Client: How can a small helical binder cover a site that mixes exposed methionines and aromatic rings with charged side chains? The target is a TfoX N-terminal domain-containing protein from Pseudomonadota.

Target sequence: MSTTDSGFADYCCELLASLGPCHAKRMFGGWGISCDGLTVAVIADLGDGDTLWLKASADNRAIYEAEGCKRFVYTAKGEPRGMNYYSAPADAMESPALMRDWAQLAWQAALAARKPPSAKARKKSVPGRPKPV

Starting minibinder: GYEEFVEIVIKEFGPEYKSYAEMMRKNMSPEFKKMLEEVLEAKRNGSPAYPALFLEFMERLMAKAAQ

In silico complex, binder last:
Amino acid sequence: MSTTDSGFADYCCELLASLGPCHAKRMFGGWGISCDGLTVAVIADLGDGDTLWLKASADNRAIYEAEGCKRFVYTAKGEPRGMNYYSAPADAMESPALMRDWAQLAWQAALAARKPPSAKARKKSVPGRPKPV
Amino acid sequence: GYEEFVEIVIKEFGPEYKSYAEMMRKNMSPEFKKMLEEVLEAKRNGSPAYPALFLEFMERLMAKAAQ
Repeated sequence: MSTTDSGFADYCCELLASLGPCHAKRMFGGWGISCDGLTVAVIADLGDGDTLWLKASADNRAIYEAEGCKRFVYTAKGEPRGMNYYSAPADAMESPALMRDWAQLAWQAALAARKPPSAKARKKSVPGRPKPV
Repeated sequence: GYEEFVEIVIKEFGPEYKSYAEMMRKNMSPEFKKMLEEVLEAKRNGSPAYPALFLEFMERLMAKAAQ
């Protein structure tokens, strides 16, 4: 499925509405989706049709992997390169309610990306804090 | 190059973001230079990775400017 007009992008913003108003910005090659000025997702077709890719962080990408989501992988100079984005779970694409917890993971990744990475800056007392999914 | 990137930043983010392009010139590490080359190559080649690459580069640039 090729890159669509704004219909899919608008739908993805509706799915992410638990974060507040999200804005899809048309870009060459796809869309960027932001909430409150921070990127939380992109839309791109990496071979399986237009796909919503949720932002991940080093702290939470294992949650996406445990769900079986695909990592965003592209080819640069003949070599595969992974980015910290993962395909949204298929059930999350069905409703904003099912997307809500995934949207929060993307939001936390967006917040983490604004700060310099410092593993010791997180003062949470819950070590190894896996998400429900 | 740099001039091409400045045009893209203004078009994609708006003219108020031109200062980030200036910050890039003053802080052009080998890492940032490699990232910029990847972004520009992705755009020239019509790569579907371009939105993610551009947004990640801008994110890293803005994070650097905040330090």

Consultant: It has to bury greasy surface without stranding charges away from water or a partner. Every structure and outcome here is computed by a prediction model, not measured.

Client: By your estimate, does editing the binder's Pro48 to Arg and Tyr50 to Phe strengthen, weaken or preserve binding?

Consultant: Weakens it greatly, by this estimate. Loop residue Arg48 adds a salt bridge to target Asp45 and Phe50 still meets target Phe28, but binder Ala52 loses target Tyr85 and binder Phe54 loses target Met27. Neither edit can be blamed individually.

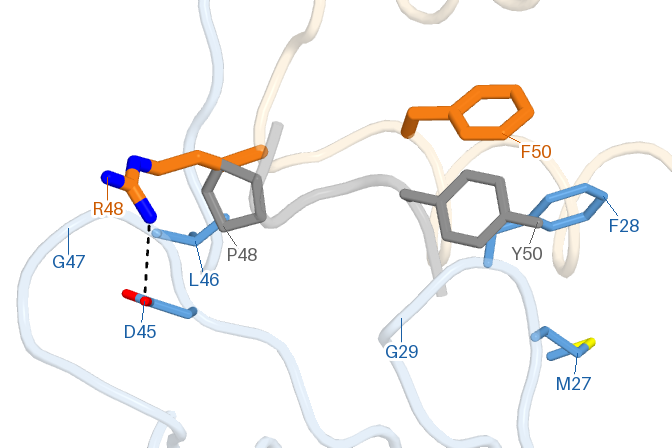
Pro48 to Arg and Tyr50 to Phe near target Phe28, Asp45 and Leu46, with old side chains gray, new ones orange and target residues blue. Only one of the repeated predictions is pictured each time, with dashes for its possible hydrogen bonds; the text follows the consensus of the predictions, so the two can differ.

Client: With Pro51 to Val alone, would binding remain the same?

Consultant: Yes, it is predicted to stay about level. This helix 4 position keeps target Met27 and Gly30, trading Gly29 for Trp31 and Val42. Either compact, nonpolar residue seems to fit.

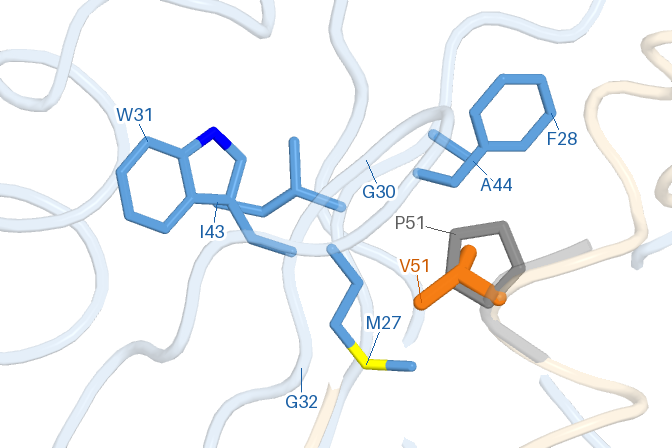
Pro51 to Val near target Met27, Gly30 and Trp31.

Client: Do Glu38 to Leu, Ser47 to Asn and Pro51 to Val leave binding better or worse?

Consultant: Better, in the model, making this the current lead. Leu38 in helix 3 replaces a salt bridge to target Arg81 with packing. Loop residue Asn47 hydrogen bonds to the target's Thr75 backbone, where serine had no steady contact. Val51 touches target Met27 and Trp31.

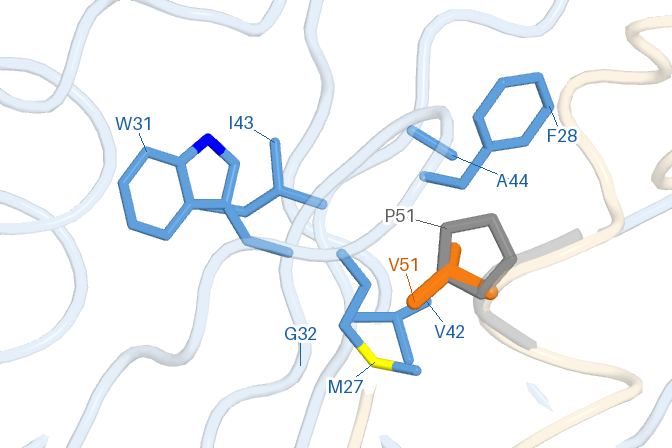
Pro51 to Val near target Met27, Trp31 and Val42.

Client: Do Tyr50 to Asp and Leu53 to His reduce the binder's hold?

Consultant: Yes, the predicted hold drops sharply, with no reliable placement. Tyr50 covered target Phe28, and Leu53 lay against target Tyr74 and Met83. Polar replacements probably suit those greasy surfaces poorly.

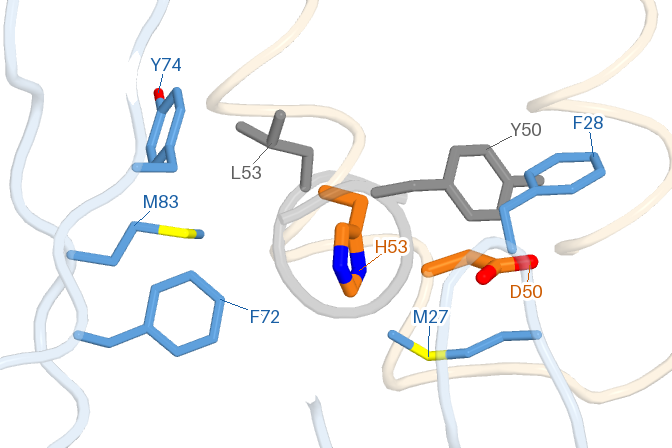
Tyr50 to Asp and Leu53 to His near target Phe28, Tyr74 and Met83.

Client: Is Glu12 to Trp with Ala49 to Phe an improvement or a regression?

Consultant: A large predicted regression, leaving the binding position uncertain. Glu12 in helix 1 touched target Met27 and hydrogen bonded to the Phe28 backbone. Ala49 sat against target Phe72 and Tyr74, where a ring may not fit.

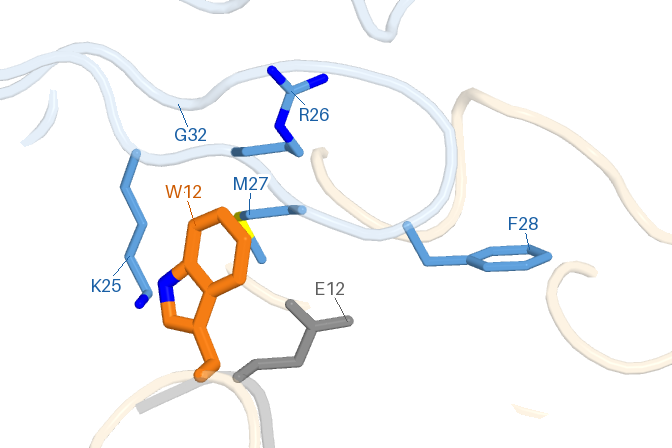
Glu12 to Trp, overlaid on the earlier pose, near target Met27 and Phe28.

Client: What is your estimate for Tyr50 to Val, Ala52 to Phe and Leu53 to Trp?

Consultant: Weaker binding, by this estimate. Val50 keeps target Phe28 and Phe52 adds target Val42, but Trp53 loses target Met83. The binder shifts, perhaps to accommodate the rings, and its Glu12 and Asn47 lose their hydrogen bonds.

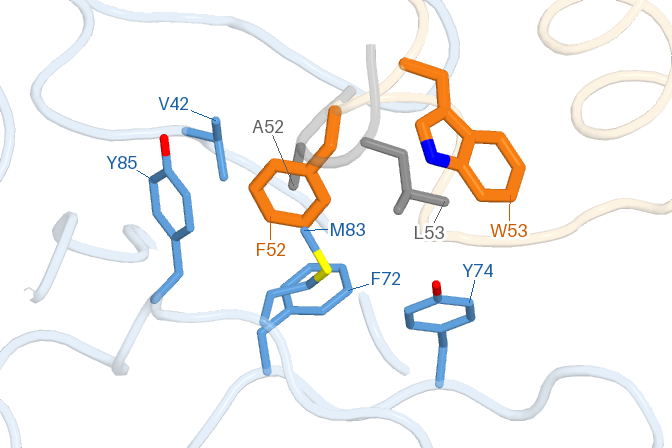
Ala52 to Phe and Leu53 to Trp near target Phe72, Tyr74 and Met83.

Client: Would binding stay the same with Glu12 to Met and Ala63 to Tyr?

Consultant: No, it is expected to decrease. Tyr63 extends a marginal contact with target Arg114 into a backbone hydrogen bond and packing as far as Pro116. Met12 bonds to target Lys25 through backbone but loses the Phe28 bond, which may outweigh those gains.

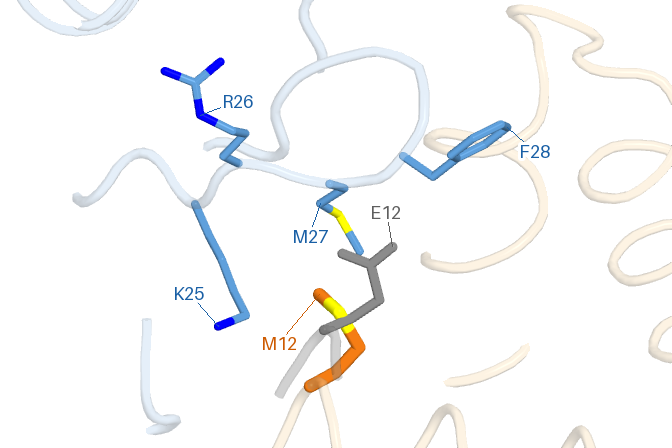
Glu12 to Met near target Lys25, Met27 and Phe28.

Client: Does Lys43 to Arg bind better or worse than the current lead?

Consultant: Neither; predicted binding looks about equal. Both long, positive side chains reach from helix 3 to target Phe28.

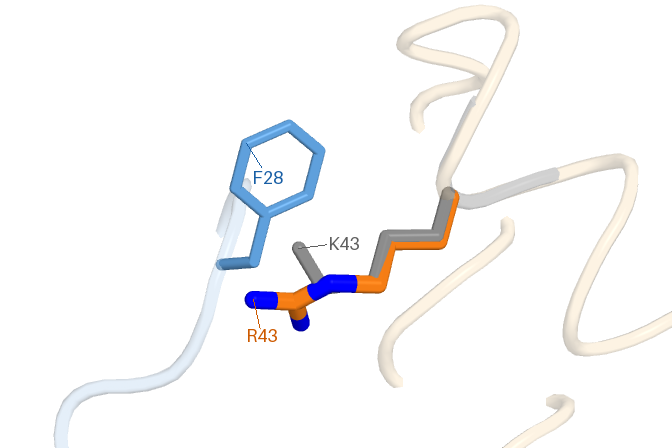
Lys43 to Arg beside target Phe28.

Client: Do Val51 to Thr and Ala52 to Ser loosen the hold?

Consultant: Yes, the modelled hold is reduced. Position 51 loses target Trp31, and position 52 loses target Tyr85. Sizes change little, so the likely cost is bringing hydroxyls into nonpolar surroundings.

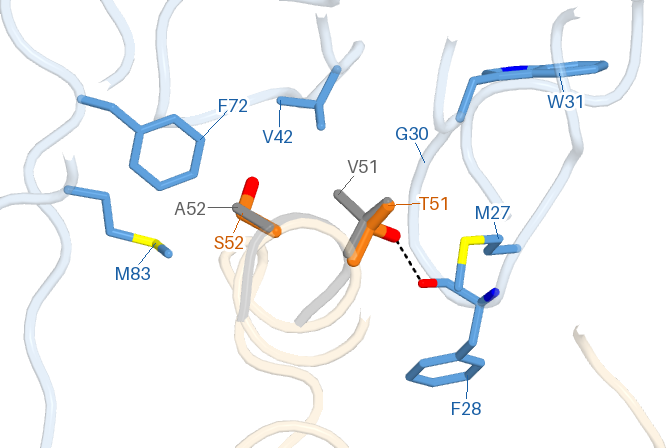
Val51 to Thr and Ala52 to Ser near target Met27, Trp31 and Phe72.

Client: Is Leu38 to Glu with Lys43 to Arg an improvement or a regression?

Consultant: Neither; it is predicted to perform on par. Glu38 restores the salt bridge to target Arg81, and Arg43 keeps target Phe28. With Leu38 apparently dispensable and Val51 neutral alone, Asn47 may explain the earlier gain, though it is never isolated.

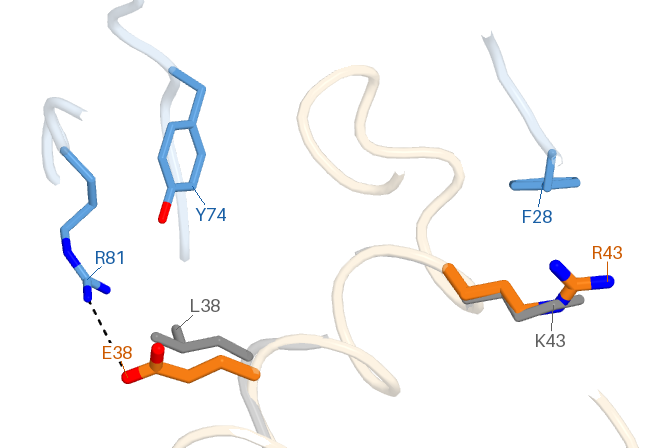
Leu38 to Glu and Lys43 to Arg near target Arg81 and Phe28.

Client: Do Ala52 to Gly and Leu55 to Gln strengthen, weaken or preserve binding?

Consultant: Weaken it greatly, by this estimate, with no dependable docking. Ala52 nestled among target Phe72, Met83 and Tyr85, and Leu55 touched target Met27. Both edits remove nonpolar surface, and glycine may also destabilize helix 4.

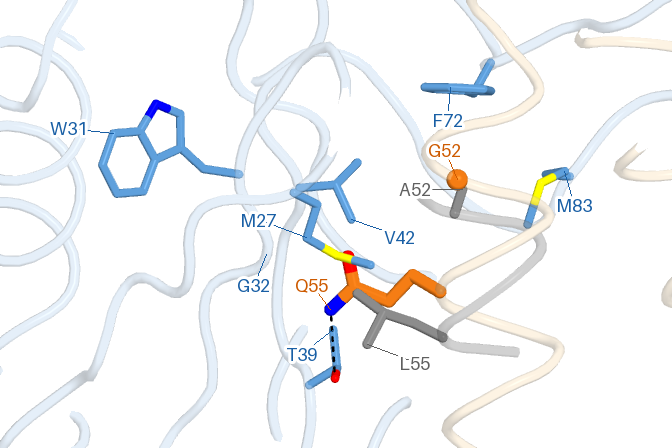
Ala52 to Gly and Leu55 to Gln near target Met27, Phe72 and Met83.

Client: Would binding be unchanged with Pro48 to Thr and Phe54 to Tyr?

Consultant: No, predicted binding falls steeply, and the model cannot settle on an arrangement. Pro48 rested against target Leu46, and Phe54 against target Met27. A looser loop or a buried hydroxyl could be responsible.

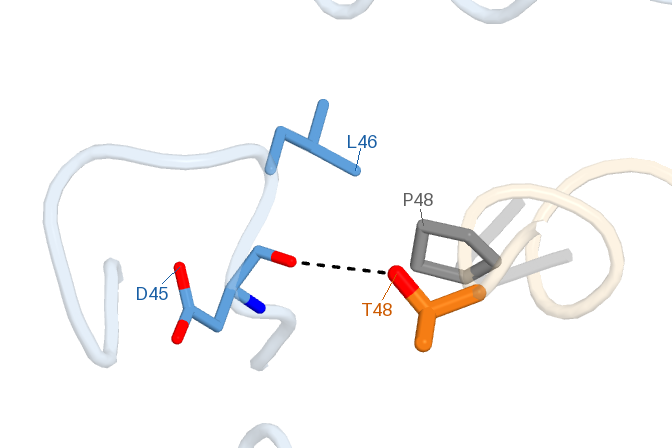
Pro48 to Thr near target Asp45 and Leu46.

Client: Does Phe13 to Leu leave binding better or worse?

Consultant: Better, by prediction, and it becomes the current lead. In helix 1, phenylalanine grazed target Lys25 and Met27, while leucine grazes only Lys25. These contacts do not explain the gain.

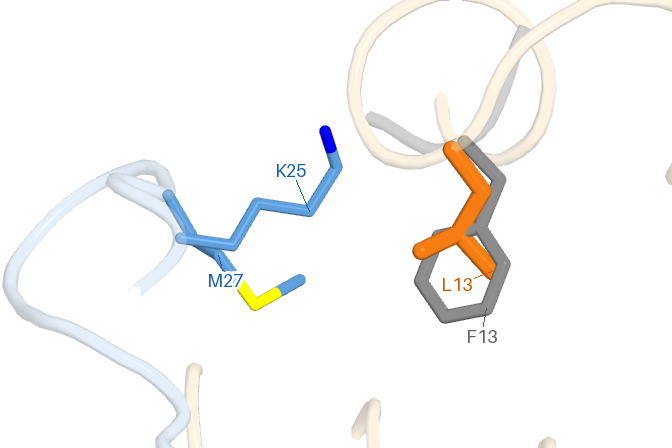
Phe13 to Leu near target Lys25 and Met27.

Client: Do Glu12 to Asp, Glu41 to Tyr and Glu59 to Met reduce the hold?

Consultant: Yes, severely in the model, which cannot place the binder reliably. Glu12 bonded to the target's Phe28 backbone, Glu41 touched target Lys77, and Glu59 formed a salt bridge with target Lys55. Lost reach or lost charge could matter.

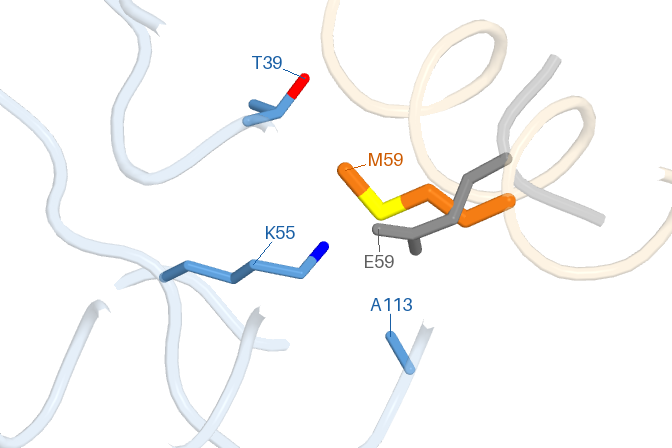
Glu59 to Met, overlaid on the earlier pose, near target Thr39, Lys55 and Ala113.

Client: Is Glu41 to Asp with Phe54 to Trp an improvement or a regression?

Consultant: A large predicted regression. The shorter Asp41 hardly reaches target Lys77. Trp54 keeps target Met27, but binder Glu12 loses both Met27 and its Phe28 bond, possibly displaced by the larger ring.

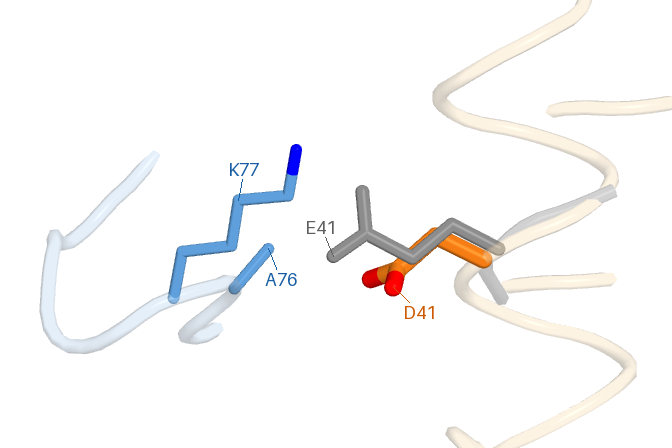
Glu41 to Asp near target Ala76 and Lys77.

Client: How do you expect Tyr50 to Ile and Ala52 to Met to affect binding?

Consultant: They weaken it greatly, by this estimate. Ile50 keeps target Phe28, and Met52 adds target Val42 and Trp53, but binder Phe54 moves from target Met27 to Phe28. The extra bulk may disturb how helix 4 sits.

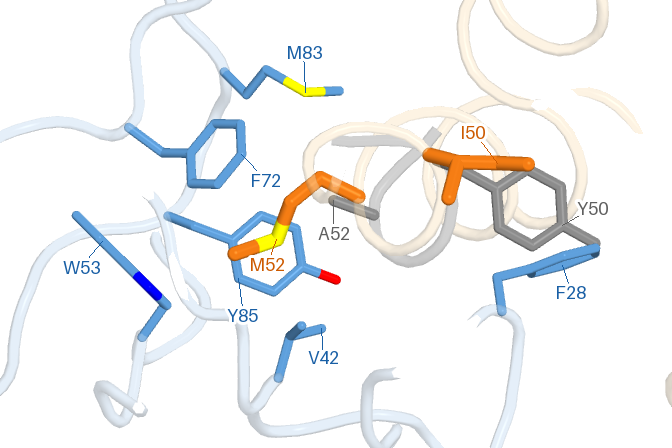
Tyr50 to Ile and Ala52 to Met near target Phe28, Val42 and Trp53.

Client: If Lys43 to Arg were the only difference from the current lead, which now has Leu13, would binding remain the same?

Consultant: No, it is predicted to decrease, although this edit was neutral earlier. Arg43 still meets target Phe28, and binder Glu12 gains a backbone bond to target Lys25, so the contacts leave the loss unexplained.

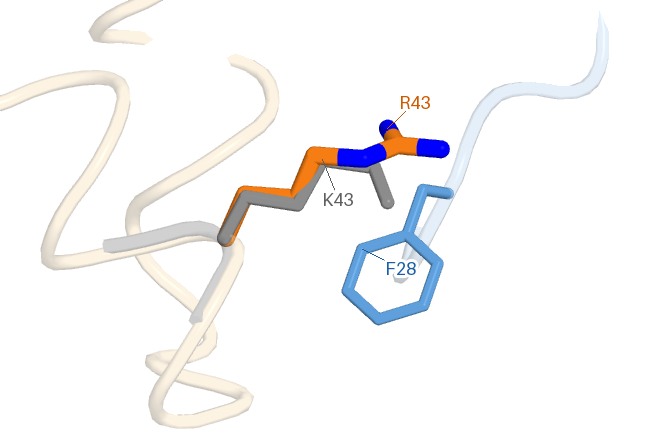
Lys43 to Arg beside target Phe28.

Client: Do Glu56 to Asp and Met62 to Ile leave binding better or worse?

Consultant: Better, as modelled, so both join the current lead. Glu56 touched target Met83, whereas Asp56 forms a salt bridge with target Lys55 and a hydrogen bond with Tyr85. Ile62 newly meets target Arg114, and binder Glu59 switches its salt bridge from Lys55 to Arg114. Both positive residues now have partners, a plausible benefit of the pair of edits.

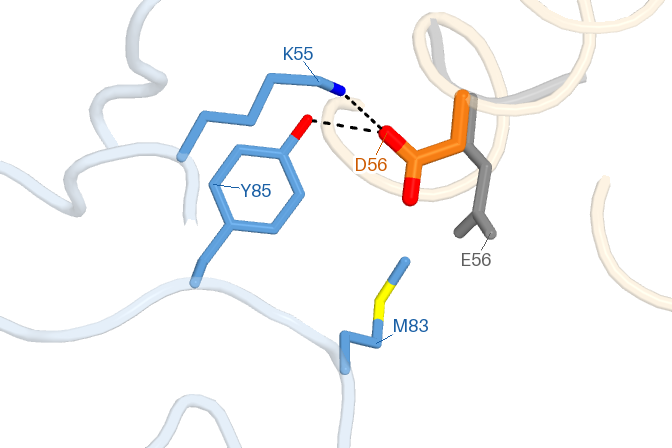
Glu56 to Asp near target Lys55, Met83 and Tyr85.

Client: Do Glu12 to Leu and Pro48 to Ala reduce the hold?

Consultant: Yes, the predicted hold is much reduced, with no trustworthy placement. Leucine's side chain cannot hydrogen bond to the target's Phe28 backbone, and alanine lacks the rigid ring that met target Leu46.

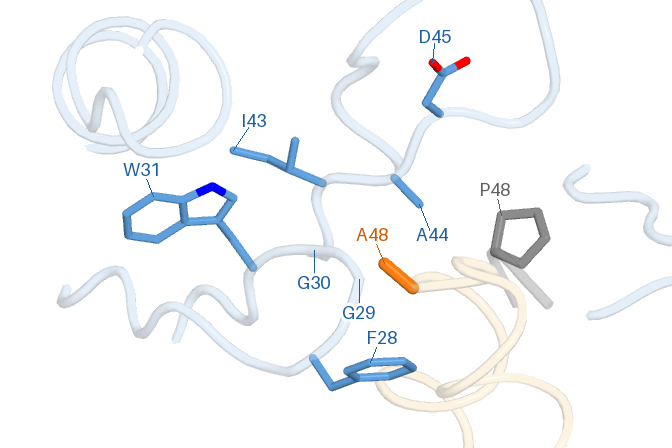
Pro48 to Ala, overlaid on the earlier pose, near target Phe28, Ala44 and Asp45.

Client: Which design is best overall?

Consultant: The one carrying Leu13, Leu38, Asn47, Val51, Asp56 and Ile62. It has a confidently modelled interface and is predicted to bind far better than the start.

Final sequence: GYEEFVEIVIKELGPEYKSYAEMMRKNMSPEFKKMLELVLEAKRNGNPAYVALFLDFMERLIAKAAQ

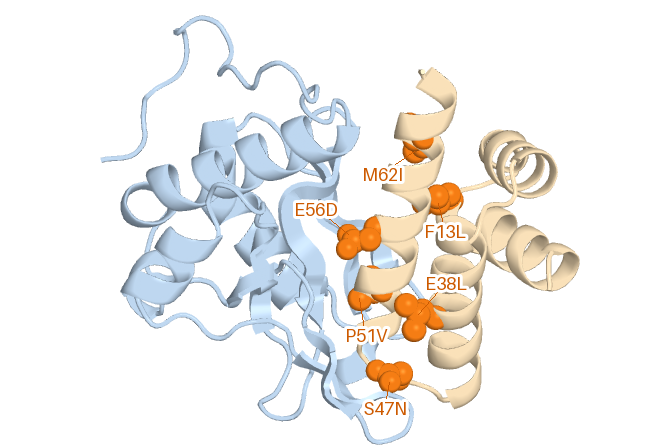
The final complex, with the target pale blue, the binder pale orange and side chains that differ from the start as orange spheres.

Client: What does this target want from a binder?

Consultant: The predictions favor a closely fitted, nonpolar helix 4. Small Ala49 and Ala52, with Leu53, face the target's Phe72, Tyr74, Met83 and Tyr85 patch. Val51, Phe54 and Leu55 surround target Met27, while Tyr50 and Lys43 cover target Phe28.

Around that core, they favor Glu12 and Asn47 bonding to target backbone, and acids at binder positions 41, 56 and 59 pairing with target Lys77, Lys55 and Arg114. They also favor Leu13, Pro48 against target Leu46, and Ile62 against Arg114.

They disfavor bulk at binder positions 49 and 52, added polarity in the core, and replacing Glu12, Pro48 or Tyr50. Those warnings come from combined edits, so individual blame remains uncertain.